# Side-chain replacements in a nanobody designed against autophagy-related protein 8B

Target, autophagy-related protein 8B from land plants: MAKSSFKLDHTLERRQAEANRIREKYSDRIPVIVEKAERSDIPDIDKKKYLVPADLTVGQFVYVVRKRIKLSPEKAIFIFVKNTLPPTAALMSAIYEENKDEDGFLYMTYSGENTFGLL

Starting nanobody (VHH): QVQLQESGGGLVQAGGSLRLSCVASGRTFSDYDDVWFRQAPGKERKFVAAIIGSITIYAESVKGRFTISRDNAKNTVHLQMNSLKPEDTAVYYCHSFNQDSEEEYWGKGTQVTVSS

## The site

The target site combined hydrophobic and aromatic residues (Tyr26, Tyr50, Leu51, Pro53, Leu56, Tyr63, Val64) with basic ones (Arg21, Arg29, Lys47, Lys49, Lys67, Arg68). The nanobody's CDR2 lay against the helix bearing target Gln60 and Val64, while CDR3 reached the strand around target Leu51.

All structures and effects came from computational prediction, and none was confirmed by experiment. Each candidate was compared with the parent sequence, the best design up to that point. Residues are numbered sequentially along each chain, without an antibody numbering scheme.

## CDR3 and CDR2 along the target strand

H95Q+Q99I was computed to be unfavorable. Binder Gln95 gained a hydrogen bond to target Arg29, but Ile99, lying against target Lys49, Tyr50 and Leu51, lacked the glutamine's hydrogen bond to the Leu51 backbone. The nanobody shifted, and binder Asp33 and Glu102 lost their salt bridges to target Arg29 and Lys49, respectively.

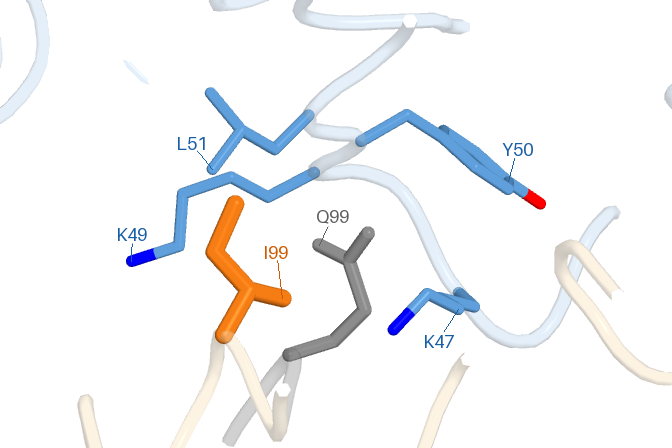
Q99I near target Lys47, Lys49, Tyr50 and Leu51, with the old binder overlaid on the new pose (old side chain gray, new orange, target residues blue). Here and below, any dashes link polar atoms that lie close in one sampled model; only those that persist from model to model count as bonds in the text.

Predicted binding was weaker with I52Y+D100H. Binder Ile52 had touched target Pro53, Leu56 and Val64, whereas tyrosine kept only Pro53. Histidine at position 100 forfeited the salt bridge to target Arg68. Either loss could have been responsible.

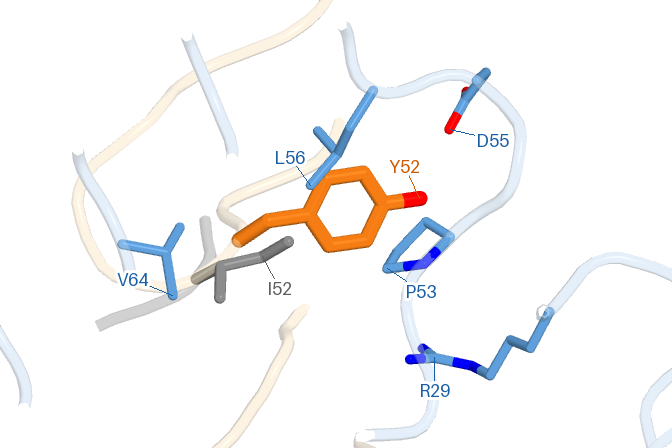
I52Y beside target Pro53, Leu56 and Val64.

## CDR2 on the target helix

Y32F+I57L produced a large increase in predicted affinity and became the parent sequence. Neither residue at binder position 32 held a steady contact, and Leu57 met target Leu56 and Gln60 as isoleucine had. Binder Trp106 gained contact with target Asp28, while Asp33 lost its bridge to target Arg29. These changes did not readily explain so large a gain.

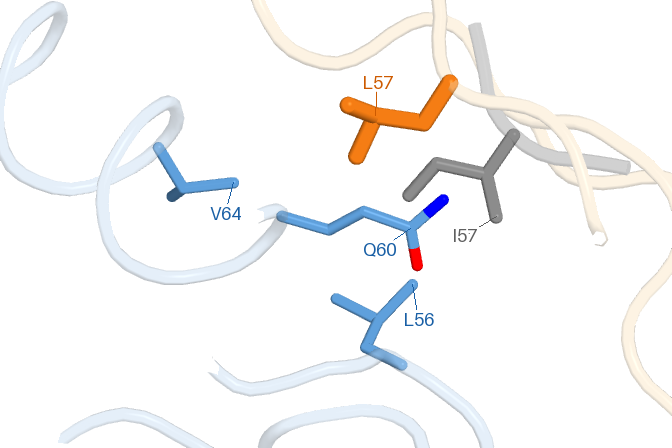
I57L beside target Leu56, Gln60 and Val64.

T28S+I55L was predicted to be harmless but no improvement, and was not retained. Binder position 28 had no stable target contact before or after. Leu55 kept the isoleucine's contact with target Tyr63 but not those with Val64 and Lys67.

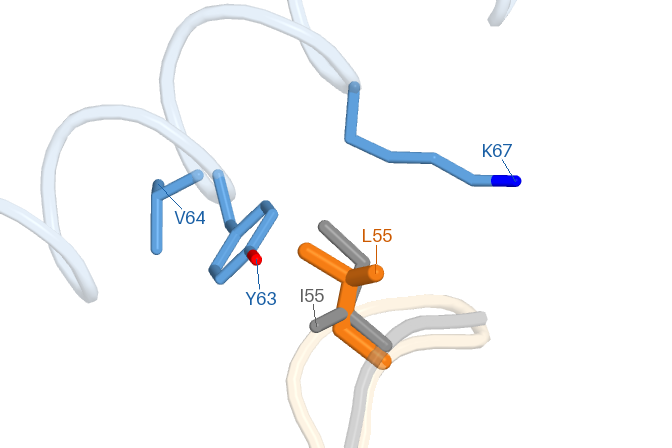
I55L beside target Tyr63, Val64 and Lys67.

With S54G+L57F, predicted affinity decreased. Glycine removed the hydrogen bond from binder Ser54 to target Lys67. Phe57 extended the leucine's contacts to target Val64, and binder Asp33 regained its salt bridge, so added contacts did not guarantee a better prediction.

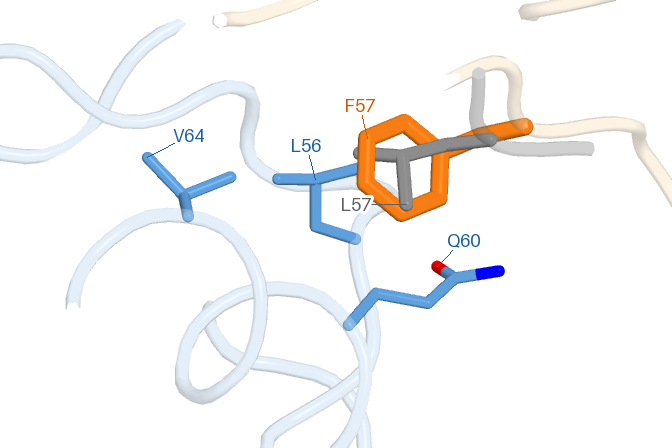
L57F beside target Leu56, Gln60 and Val64.

## Around the target's basic residues

V35D+D100E was computed to be strongly unfavorable. Binder Val35 had only grazed target Arg29, and Asp100 had paired with target Arg68. The candidate could not be placed reliably, so its new contacts were unknown. Position 35 usually lies partly buried in a nanobody, where a charge may be costly.

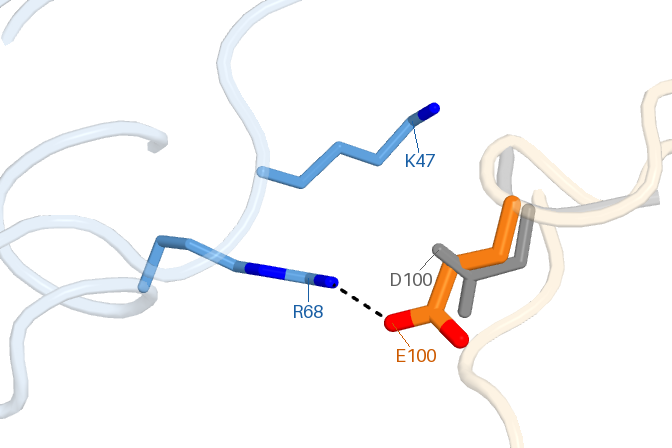
D100E near target Lys47 and Arg68.

S54G+D100E gave stronger predicted binding and was carried forward. The longer Glu100 preserved the salt bridge to target Arg68 and also reached target Lys47. Gly54 again gave up the bond to target Lys67, while binder Asp33 recovered its bridge to target Arg29. Since D100E was tolerated here, V35D was the likelier cause of the preceding result.

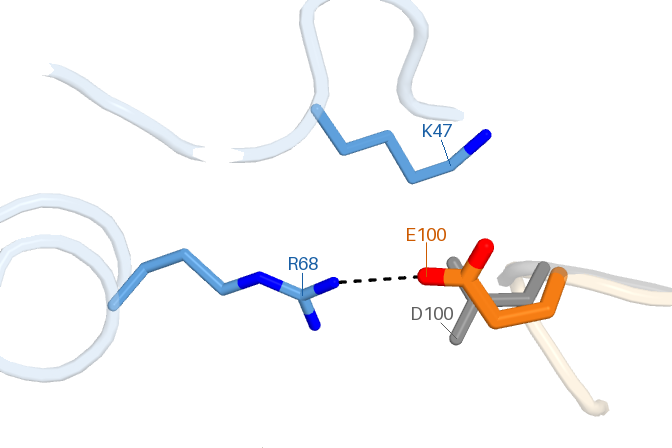
D100E with target Lys47 and Arg68.

E100Q+E102S was predicted to be very harmful, and no dependable pose emerged. Binder Glu100 had paired with target Arg68, and Glu102 with target Arg21 and Lys49, despite the nearby like charge of target Glu18. Neutralizing both probably removed much of CDR3's attraction to this basic surface.

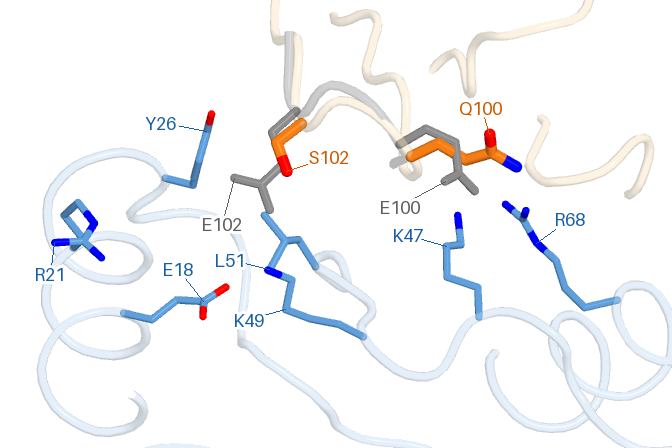
E102S and E100Q near target Arg21, Lys47, Lys49 and Arg68.

Predicted affinity fell sharply with F97Y+E100W, which also left the pose uncertain. Binder Phe97 had nestled among target Tyr26, Arg29 and Leu51, where an added hydroxyl might not fit. Tryptophan at position 100 could not supply a charge to pair with target Arg68. The two effects could not be separated.

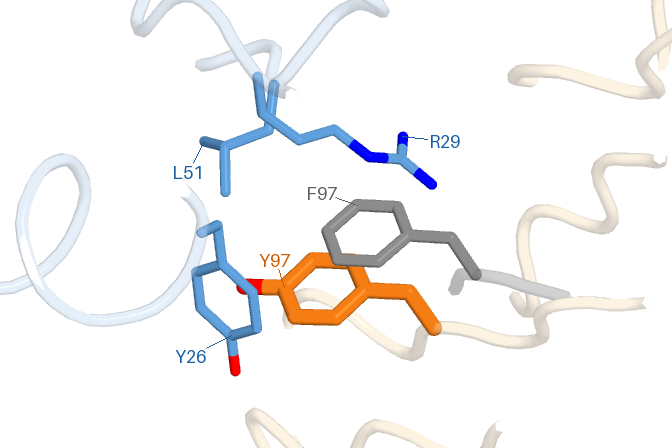
F97Y near target Tyr26, Arg29 and Leu51.

For D33Y+G53D, predicted binding was much weaker, without a trustworthy model of the complex. Tyrosine removed the binder carboxylate that had engaged target Arg29, although an earlier parent had managed without that bridge. Binder Gly53 had made no steady contact, but aspartate there may have constrained the CDR2 turn.

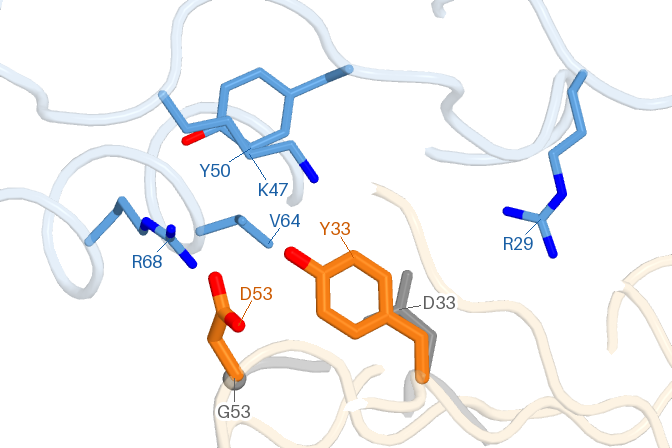
D33Y and G53D near target Arg29, Lys47, Val64 and Arg68.

## CDR2 packing and the acidic positions of CDR1 and CDR3

L57A+Y58K was computed to be unfavorable. The short Ala57 still touched target Gln60 but no longer reached Leu56, and Lys58 lost the backbone hydrogen bond that binder Tyr58 had made with that glutamine. Farther away, binder His95 lost a hydrogen bond to target Arg29, and Trp106 left target Asp28.

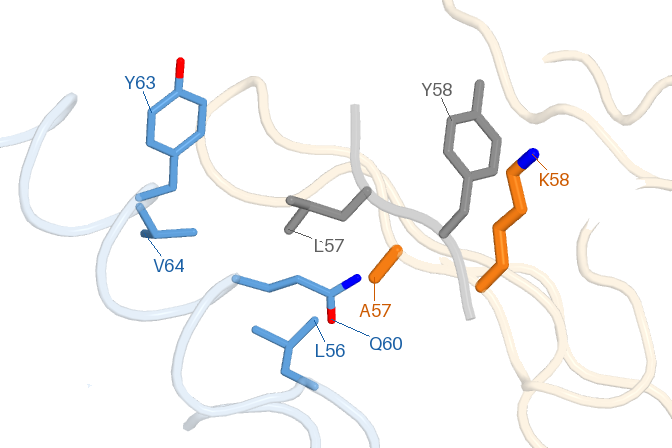
L57A and Y58K beside target Leu56, Gln60, Tyr63 and Val64.

I55L+E104V caused a large decrease in predicted affinity. Binder Leu55 kept target Tyr63 and exchanged Lys67 for Val64, while Val104 rested against target Tyr26 as glutamate had. The contacts offered little explanation, though losing a negative charge near a basic surface may have mattered.

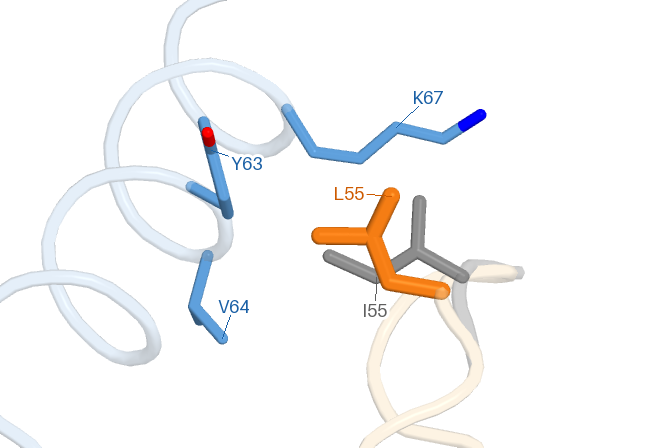
I55L next to target Tyr63, Val64 and Lys67.

E100D+E104A was predicted to be harmful. Binder Asp100 retained the bridge to target Arg68 but lost contact with Lys47, and Ala104 still touched target Tyr26. Salt bridges from binder Asp33 to target Arg29 and from binder Arg45 to target Asp28 disappeared.

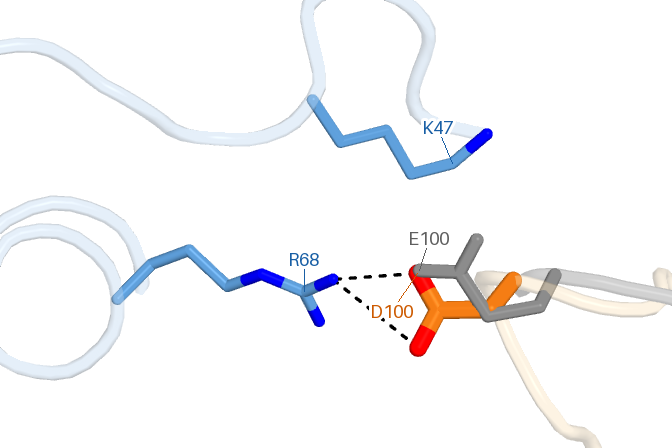
E100D near target Lys47 and Arg68.

D33E+I55L was computed to be favorable and became the parent sequence. Glu33 maintained the salt bridge to target Arg29 with a longer, more flexible side chain. Leu55 added target Val64 to the isoleucine's contacts with Tyr63 and Lys67. Its acceptability here pointed to E104V as the probable source of the earlier large loss.

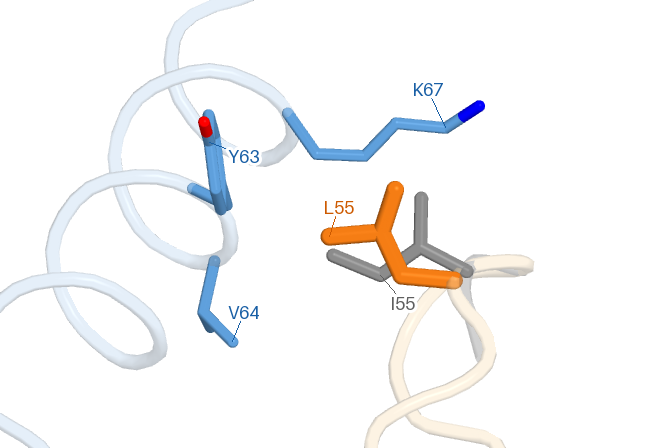
I55L against target Tyr63, Val64 and Lys67.

## Contacts with target Arg29, Gln60 and Arg68

Predicted binding was far weaker with H95W+E100S. Bulky Trp95 lost the histidine's hydrogen bond to target Arg29, and Ser100 lost the bridge to target Arg68, which paired with binder Asp31 instead. The framework contacts of binder Phe37 and Arg45 with target Asp28 also vanished.

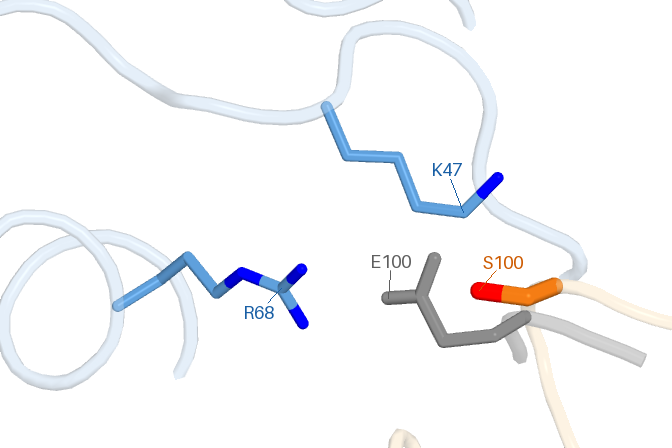
E100S near target Lys47 and Arg68.

G53W+H95N left predicted affinity essentially unchanged and was not adopted. Binder Gly53 had only brushed target Lys67, whereas tryptophan lay against target Arg68. Asn95 gave up the hydrogen bond to target Arg29. A gain and a loss may have canceled, or both may have been minor.

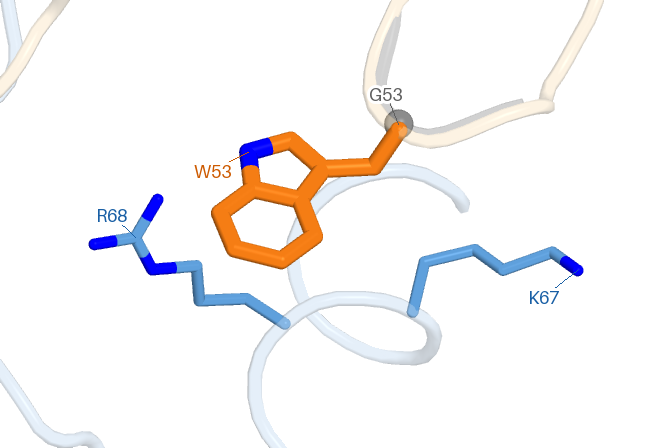
G53W beside target Lys67 and Arg68.

L57G+E100A decreased predicted affinity. Without a side chain, binder position 57 lost target Leu56 and scarcely reached Gln60, while Ala100 could not replace the bridge to target Arg68. Binder Phe47 also lost its backbone hydrogen bond to target Asp55 and its contact with Leu56.

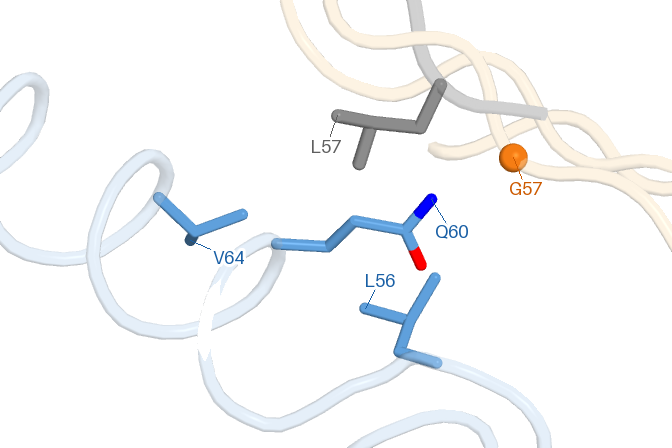
L57G near target Leu56, Gln60 and Val64.

E33D+L57I, which restored the starting residues at both positions, was predicted to be strongly harmful. Asp33 still paired with target Arg29, but Ile57 touched only target Gln60, losing Leu56. Leucine's branching may suit this surface better, although the contact change was modest for so large an effect and neither replacement was tested alone.

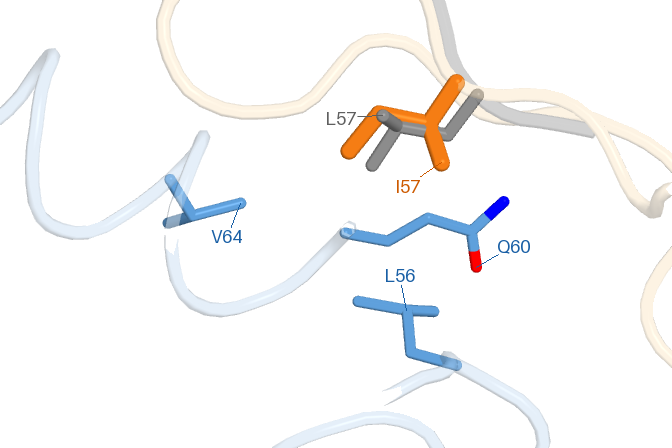
L57I beside target Leu56, Gln60 and Val64.

## The resulting interface

The best design carried Y32F+D33E+S54G+I55L+I57L+D100E. Its interface was modelled with confidence, and its predicted binding was much stronger than that of the starting nanobody.

Final sequence: QVQLQESGGGLVQAGGSLRLSCVASGRTFSDFEDVWFRQAPGKERKFVAAIIGGLTLYAESVKGRFTISRDNAKNTVHLQMNSLKPEDTAVYYCHSFNQESEEEYWGKGTQVTVSS

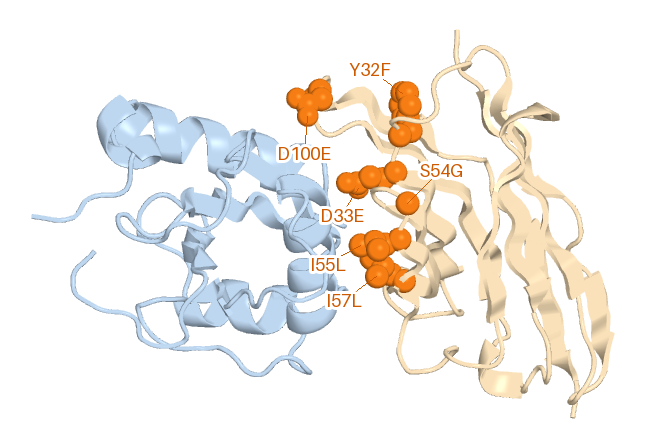
The final complex, with the target pale blue, the binder pale orange and side chains that differ from the start as orange spheres.

Because replacements came in pairs, preferences at single positions remained inferences. The predictions favored acidic binder residues facing the target's basic groups: Glu33 for Arg29, Glu100 for Arg68, and Glu102 for Arg21 and Lys49. Keeping binder Glu104 beside target Tyr26 was also favored.

On the target helix and adjoining Leu56, the preferred binder side chains were medium-sized and aliphatic: Ile52, leucine or isoleucine at 55, and especially Leu57. In CDR3, the best design kept Phe97 against target Tyr26, Arg29 and Leu51, along with hydrogen bonds from Gln99 to the Leu51 backbone and from His95 to Arg29. Binder framework residues Phe37, Arg45, Phe47 and Trp106 covered target Asp28 and Asp55.

The predictions argued against neutralizing the CDR3 acids, introducing a charge at binder position 35, shrinking Leu57, or placing larger aromatic side chains at 52, 57, 95 or 97. Every improvement came from replacements that largely preserved side-chain chemistry while adjusting length or shape.